# Varying an antibody against a bacterial NTF2 family protein

The surface covered by this antibody Fv ran from a set of beta strands across a helix and into the neighbouring loops, mixing hydrophobic side chains with acidic ones. It belonged to a bacterial protein of the nuclear transport factor 2 (NTF2) family.

Target sequence: MQTTRDLTAIGETVHTYFEGMHLGDTARLRQAFHPQAFLFGYFNDAFCHDSLDAWMREVESTPKPAENGEPFDMRIVATDVTGRVATVKVAALYLGLRFTDYLTLAQFGERWQIVNKAYHHD

Starting design: VH: QVQLVQSGAEVKKPGASVKVSCKASGYTFTYHYMHWVRQAPGQGLEWMGRIAPVNGKTKYAPRLQDRVTMTRDTSTSTVYMELSSLRSEDTAVYYCARDLYYSGLDYWGQGTTVTVSS VL: DVVMTQSPLSLPVTLGQPASISCKSSQSVDPGDSFSAPHWFQQRPGQSPRRLIYKVSNRASGVPDRFSGSGSGTDFTLKISRVEAEDVGVYYCMQRHDYAFTFGQGTRLEIK

Here is the predicted structure of the unmutated complex.
Amino acid sequence: MQTTRDLTAIGETVHTYFEGMHLGDTARLRQAFHPQAFLFGYFNDAFCHDSLDAWMREVESTPKPAENGEPFDMRIVATDVTGRVATVKVAALYLGLRFTDYLTLAQFGERWQIVNKAYHHD
Amino acid sequence: QVQLVQSGAEVKKPGASVKVSCKASGYTFTYHYMHWVRQAPGQGLEWMGRIAPVNGKTKYAPRLQDRVTMTRDTSTSTVYMELSSLRSEDTAVYYCARDLYYSGLDYWGQGTTVTVSS
Amino acid sequence: DVVMTQSPLSLPVTLGQPASISCKSSQSVDPGDSFSAPHWFQQRPGQSPRRLIYKVSNRASGVPDRFSGSGSGTDFTLKISRVEAEDVGVYYCMQRHDYAFTFGQGTRLEIK
């Protein structure tokens, strides 16, 4: 049962993720992600797999895009919702790299959180 | 192409300071860490510290933190490493090396020889 | 604090034969933390070090496929399937702990 409410809530979670990335804001990122989320992807041609906690430690030490004058350029490309799960494709500028993200989300009560991020950059 | 070009060789006396420069080109300077690594004659590599050029934040090796200072000038895409209170054991080749978020030191400067002798 | 221990420290190899270099970390690498995964560097005589393998097993650009890396936990290995004359030099492993890098002592590879 998909509703306009679900699409709005998913969009809010993904936007919180965008702000967290752009600001280097781990509090926002932890709001958008489930605590047990994992990140998988290809960074600089290397396969990476990281827990949320490992990634948050990296974000804390990484220069913030907003501090570097990087434009905010992150958008949802596609959203697909089935019941209490969803997939969201994202195109994002982050730290000078053009990323494609595939986010998997699940619903926990009224709240949608990212449970997996798969990524690749150009 | 990515290039890291370091300043020339230095000869110093004990107790002096040295400041080595590393000029970066061929990439966006503020998107990569810059590390300093030194190598004493006939010895292995020793990590000294790193700087984030975008905001100037640093992390130093504990052995050196009281004597090392790293700075940058974003207008010239240059990082600097200054080592004070020099001792004979500081005689080494000093390298700068680029790093994208601890993914490994992918490009290295040519090295700067610093000789500390009385 | 963190120590990276390489063995052997000296490795004479017959041309065309395989070589294997071990690196042991005093702290285990968390499989869910790719940011602490170790790297391998080659330093040819008279040259700056160059990145050979990064994050355990990924060959850097321009590195021949005779080089490979593997390992997990505390134990990591660099292998050269068939040693060539150009492989002479010193090989270093390196790992990040607490935002600091630590190098192994180096392994000198020579053709006998």

Nothing was measured here: every structure and outcome came from computational prediction. The prefixes H: and L: mark the antibody's heavy and light chains, target residues have no prefix, and numbering is sequential along each chain. Each round modified the running best, initially the starting design, and only replacements that improved on it were carried forward.

## Round 1: H:Ala52Arg + L:Tyr54Phe

H:Ala52 in CDR-H2 had no consistent contact, while the framework residue L:Tyr54 lay against Ala46 and hydrogen-bonded to the Asn44 backbone. Predicted binding was reduced. The complex could not be modelled reliably, so crowding by arginine and loss of the tyrosine hydroxyl were only possible causes.

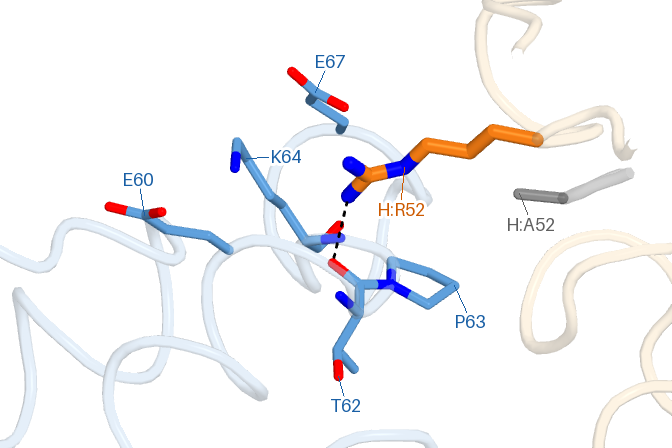
H:Ala52Arg, with the old side chain gray, the new one orange, and target residues including Glu60, Pro63 and Glu67 blue. These views use one predicted model apiece and draw its polar contacts as dashes; the discussion ignores those that don't recur across predictions.

## Round 2: H:Leu100Ile + L:Asp33His

H:Leu100 in CDR-H3 grazed Phe43. L:Asp33 in CDR-L1 touched Ala54 and formed a salt bridge with Arg57, but sat near the similarly charged Asp50. The pair was predicted to be harmless. Isoleucine brushed Asn44, and histidine kept Ala54 while hydrogen-bonding to Arg57. Less repulsion may have offset losing the salt bridge and some heavy-chain contacts.

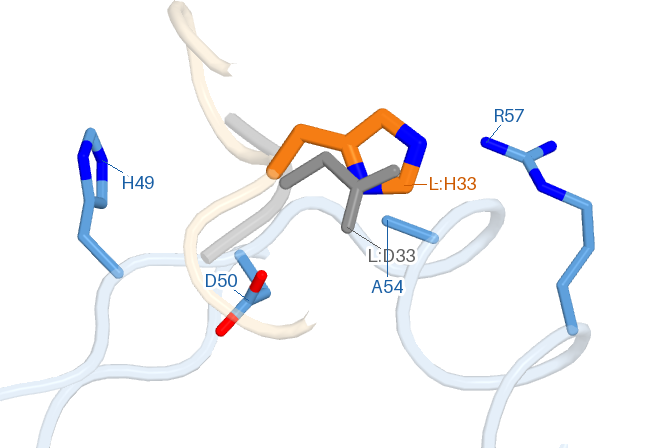
L:Asp33His beside Asp50, Ala54 and Arg57.

## Round 3: H:Tyr33Asn

In CDR-H1, H:Tyr33 hydrogen-bonded to the Ser61 backbone and rested on Pro63. Asparagine came out ahead in the prediction and joined the running best. It preserved both contacts, and H:Thr30 gained a backbone hydrogen bond to Asn68, suggesting that a smaller side chain let the loop settle better.

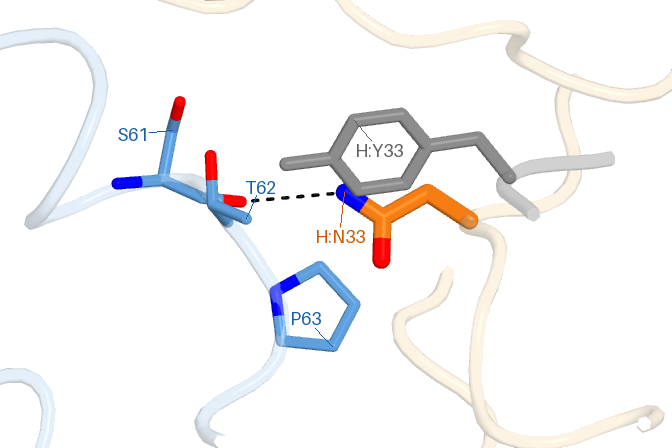
H:Tyr33Asn with Ser61, Thr62 and Pro63.

## Round 4: H:Ala52Ile + H:Tyr101Asn

H:Ala52 still lacked a steady partner, whereas H:Tyr101 in CDR-H3 leaned on Phe43, Thr62 and Leu95. Predicted binding improved, and both replacements were kept. Isoleucine reached Ser61 and Pro63, while asparagine retained Phe43 and hydrogen-bonded to Thr62. Filling the space beside Pro63 plausibly helped, though neither replacement was tested alone.

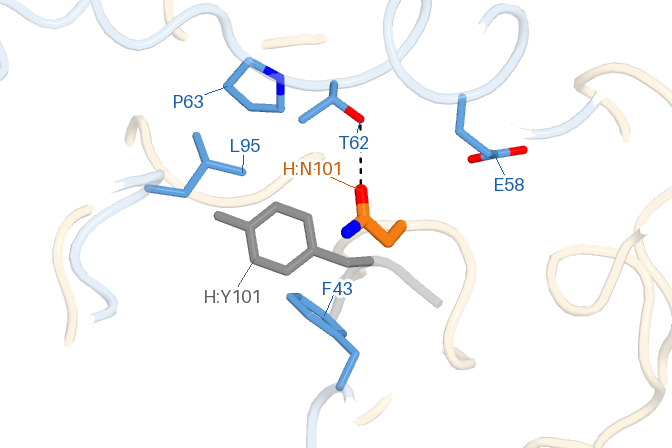
H:Tyr101Asn among Phe43, Thr62 and Leu95.

## Round 5: H:Asn33Tyr + L:Asp33Ser

H:Asn33 held the Ser61 backbone, and L:Asp33 paired with Arg57. This variant was a far poorer predicted binder, with no dependable model of the complex. Undoing round 3 probably contributed, and serine may have been too short to engage Arg57.

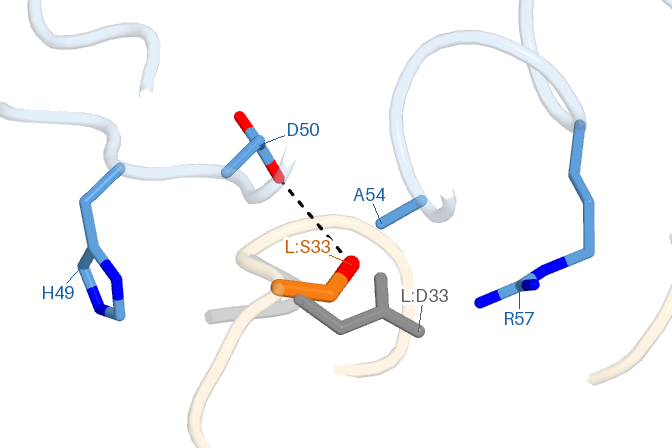
L:Asp33Ser near Asp50, Ala54 and Arg57.

## Round 6: L:Ser34Arg

L:Ser34 in CDR-L1 nestled against Cys48 and hydrogen-bonded to Asp50 through both backbone and side chain. Arginine was predicted to be very harmful. The antibody could not be placed with confidence, but a long side chain likely did not fit this snug site, however attractive the charge of Asp50.

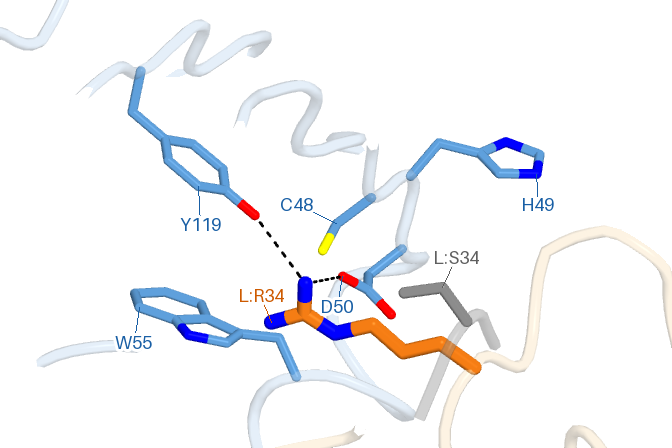
L:Ser34Arg with Cys48, Asp50 and Trp55.

## Round 7: H:His32Tyr

H:His32 in CDR-H1 only skimmed Pro63. Predicted binding was unchanged. Tyrosine stayed equally peripheral, which probably explained the indifference, although neighbouring H:Asn33 picked up contact with Pro63.

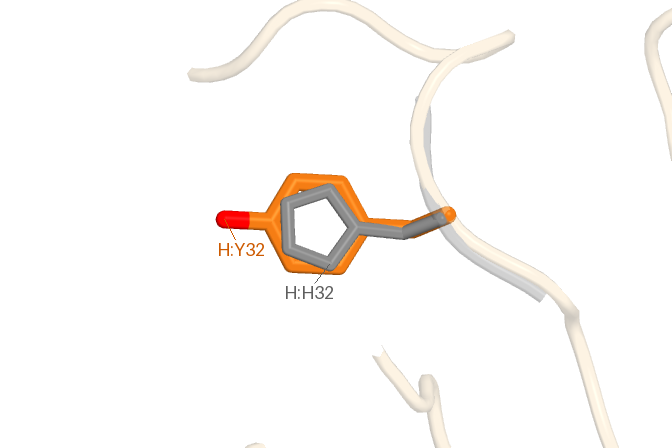
H:His32Tyr, with no target residue near enough to show.

## Round 8: H:Asn101Met + L:Gly32Tyr

H:Asn101 contacted Phe43 and Thr62, while L:Gly32 in CDR-L1 shared a backbone-to-backbone hydrogen bond with Ser51. The result was a better predicted binder and became the running best. Methionine kept Phe43 but gave up the Thr62 bond. Tyrosine preserved the Ser51 bond and laid its ring against Phe38 and His49, a plausible source of the gain, though the pairing left the credit uncertain.

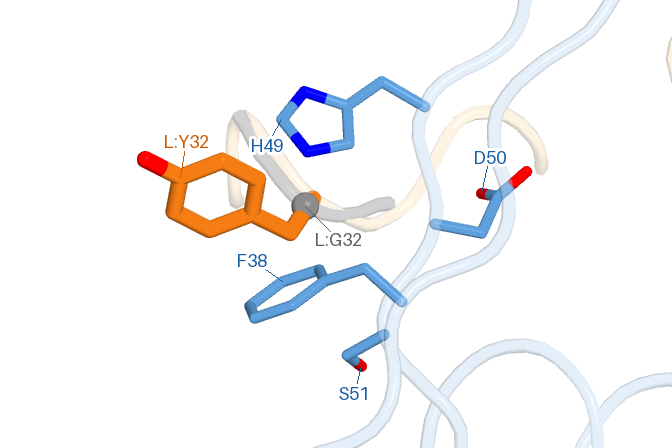
L:Gly32Tyr beside Phe38, His49 and Ser51.

## Round 9: H:Tyr31Ala + L:Tyr54His

H:Tyr31 in CDR-H1 covered Asn68, Leu95 and Gly96 and hydrogen-bonded to Glu70, while L:Tyr54 engaged Asn44 and Ala46. The variant came out level in the prediction. Alanine scarcely reached the target, and histidine rested on Asn44. H:Met101 gained contact with Thr62 and Leu95, perhaps compensating.

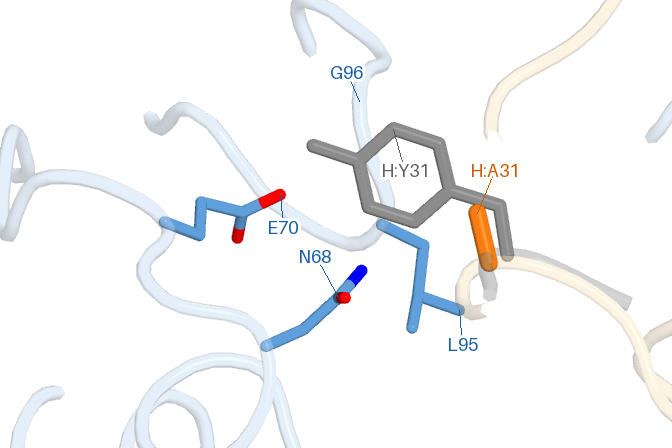
H:Tyr31Ala with Asn68, Glu70, Leu95 and Gly96.

## Round 10: H:Arg50His + L:Lys55Met

H:Arg50 in CDR-H2 hydrogen-bonded to Ser61, and L:Lys55 in CDR-L2 to the Phe47 backbone. Replacing both left predicted binding about the same. Histidine made no lasting contact and L:Ser34 lost its side-chain bond to Asp50, but methionine settled onto Ala46 and Cys48. Nonpolar packing may have balanced the missing hydrogen bonds.

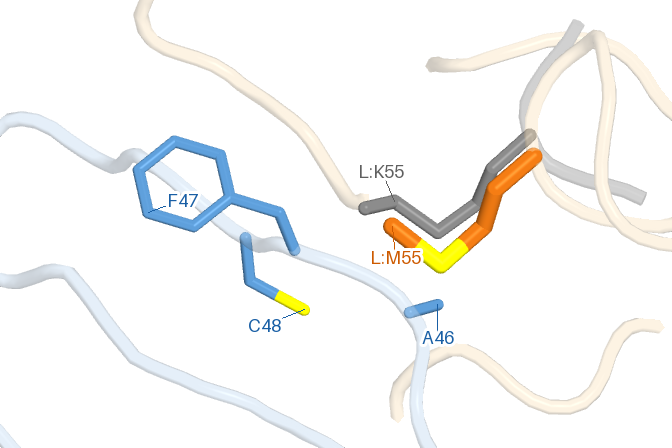
L:Lys55Met alongside Ala46, Phe47 and Cys48.

## Round 11: H:Met101Tyr

H:Met101 sat against Phe43. Restoring the original tyrosine was predicted to be harmless. It hydrogen-bonded to Trp55 and Tyr94 and touched Glu58 and Thr62, without net benefit. This tolerance hinted that the gains of rounds 4 and 8 owed more to H:Ile52 and L:Tyr32.

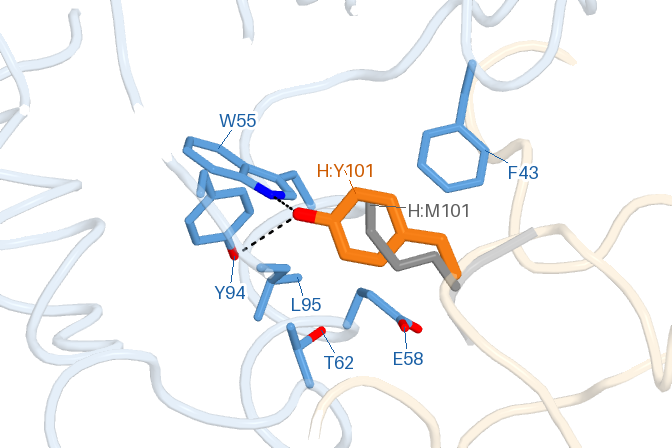
H:Met101Tyr among Phe43, Trp55, Glu58, Thr62 and Tyr94.

## Round 12: H:Tyr31Arg + L:Lys55Arg

H:Tyr31 hydrogen-bonded to Glu70 beside Leu95 and Gly96, and L:Lys55 held the Phe47 backbone. Predicted binding held steady. H:Arg31 formed a salt bridge with Glu70 and still covered Leu95 and Gly96, while L:Arg55 kept the Phe47 bond. Each arginine apparently did much the same job as its predecessor.

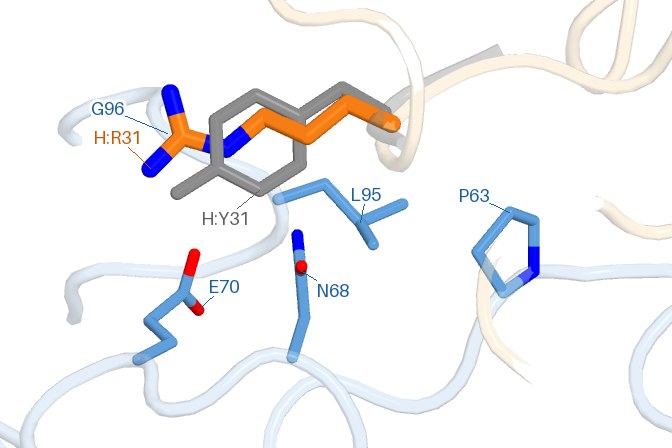
H:Tyr31Arg near Glu70, Leu95 and Gly96.

## Round 13: H:Ile52Val + H:Leu100Val

H:Ile52 pressed against Ser61 and Pro63, and H:Leu100 now lay on Phe43. The double valine came out behind in the prediction. H:Val52 merely grazed Pro63, and H:Val100 left Phe43 for a faint contact with Asn44. Shorter side chains probably loosened the packing at one or both sites.

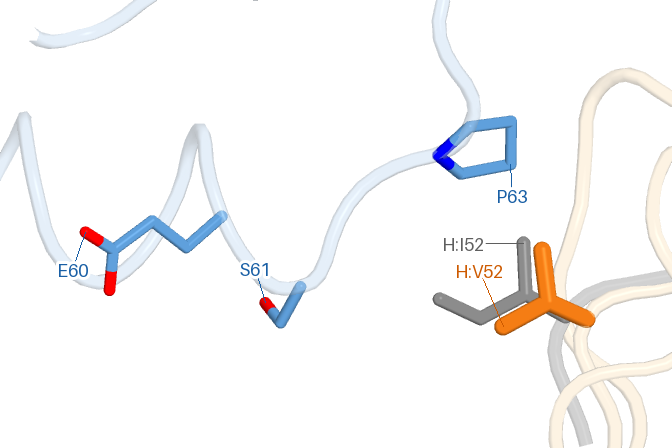
H:Ile52Val with Glu60, Ser61 and Pro63.

## Round 14: L:Lys55Phe

L:Lys55, the partner of the Phe47 backbone, was now replaced alone. Phenylalanine made a poorer predicted binder. As with methionine, it met Ala46 and Cys48 and L:Ser34 lost a bond to Asp50, but here L:Phe35 also came away from Ala54 and Trp55. The rigid ring may have disturbed CDR-L1, outweighing new CDR-H3 contacts.

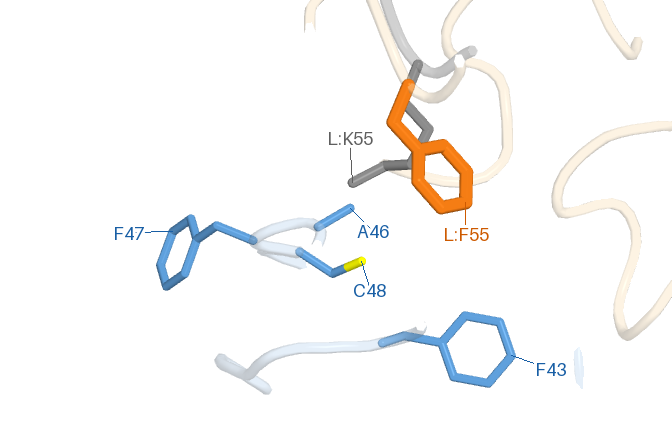
L:Lys55Phe beside Phe43, Ala46, Phe47 and Cys48.

## Round 15: H:Leu100Phe

H:Leu100 rested against Phe43. With phenylalanine, predicted binding was essentially unchanged. The ring also reached Leu95 and Leu97, but H:Asn33 lost Pro63 and L:Ser34 lost a bond to Asp50, possibly cancelling the benefit.

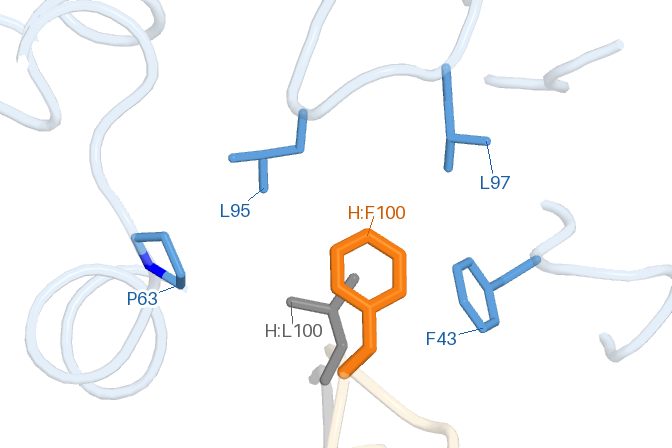
H:Leu100Phe among Phe43, Leu95 and Leu97.

## The best design: H:Tyr33Asn + H:Ala52Ile + H:Tyr101Met + L:Gly32Tyr

The round 8 variant led the series. It was a far better predicted binder than the start, with a confidently modelled interface.

Final design: VH: QVQLVQSGAEVKKPGASVKVSCKASGYTFTYHNMHWVRQAPGQGLEWMGRIIPVNGKTKYAPRLQDRVTMTRDTSTSTVYMELSSLRSEDTAVYYCARDLMYSGLDYWGQGTTVTVSS VL: DVVMTQSPLSLPVTLGQPASISCKSSQSVDPYDSFSAPHWFQQRPGQSPRRLIYKVSNRASGVPDRFSGSGSGTDFTLKISRVEAEDVGVYYCMQRHDYAFTFGQGTRLEIK

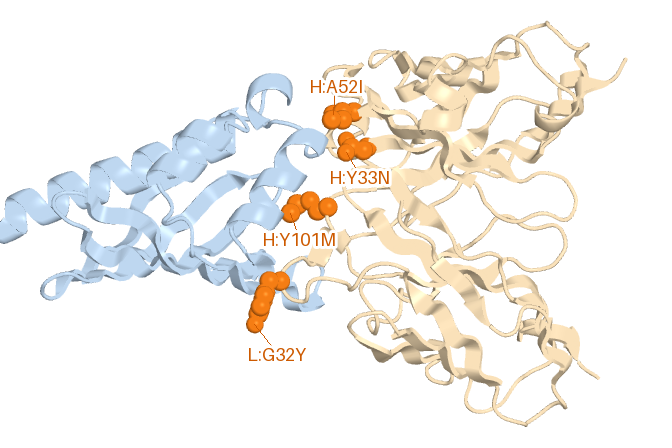
The final complex, with the target pale blue, the binder pale orange and side chains that differ from the start as orange spheres.

## What this target wanted

Along the strands and helix, the predictions favored a closely fitted CDR-L1: aromatic L:Tyr32 against Phe38 and His49, small polar L:Ser34 at Asp50, and aspartate or histidine at L:33 to engage Arg57. L:Phe35 on the helix and the salt bridge from L:Arg96 to Glu58 also featured, though neither was varied.

Around Ser61 and Pro63, they favored compact, polar H:Asn33 and space-filling, hydrophobic H:Ile52. Near Phe43, leucine or phenylalanine served at H:100, and methionine or tyrosine at H:101. H:31 and H:32 appeared tolerant.

The predictions argued most directly against arginine at L:34, phenylalanine at L:55 and tyrosine at H:33. They also disfavored H:Ala52Arg + L:Tyr54Phe and shortening H:52 and H:100 to valine, although those warnings applied only to the pairs.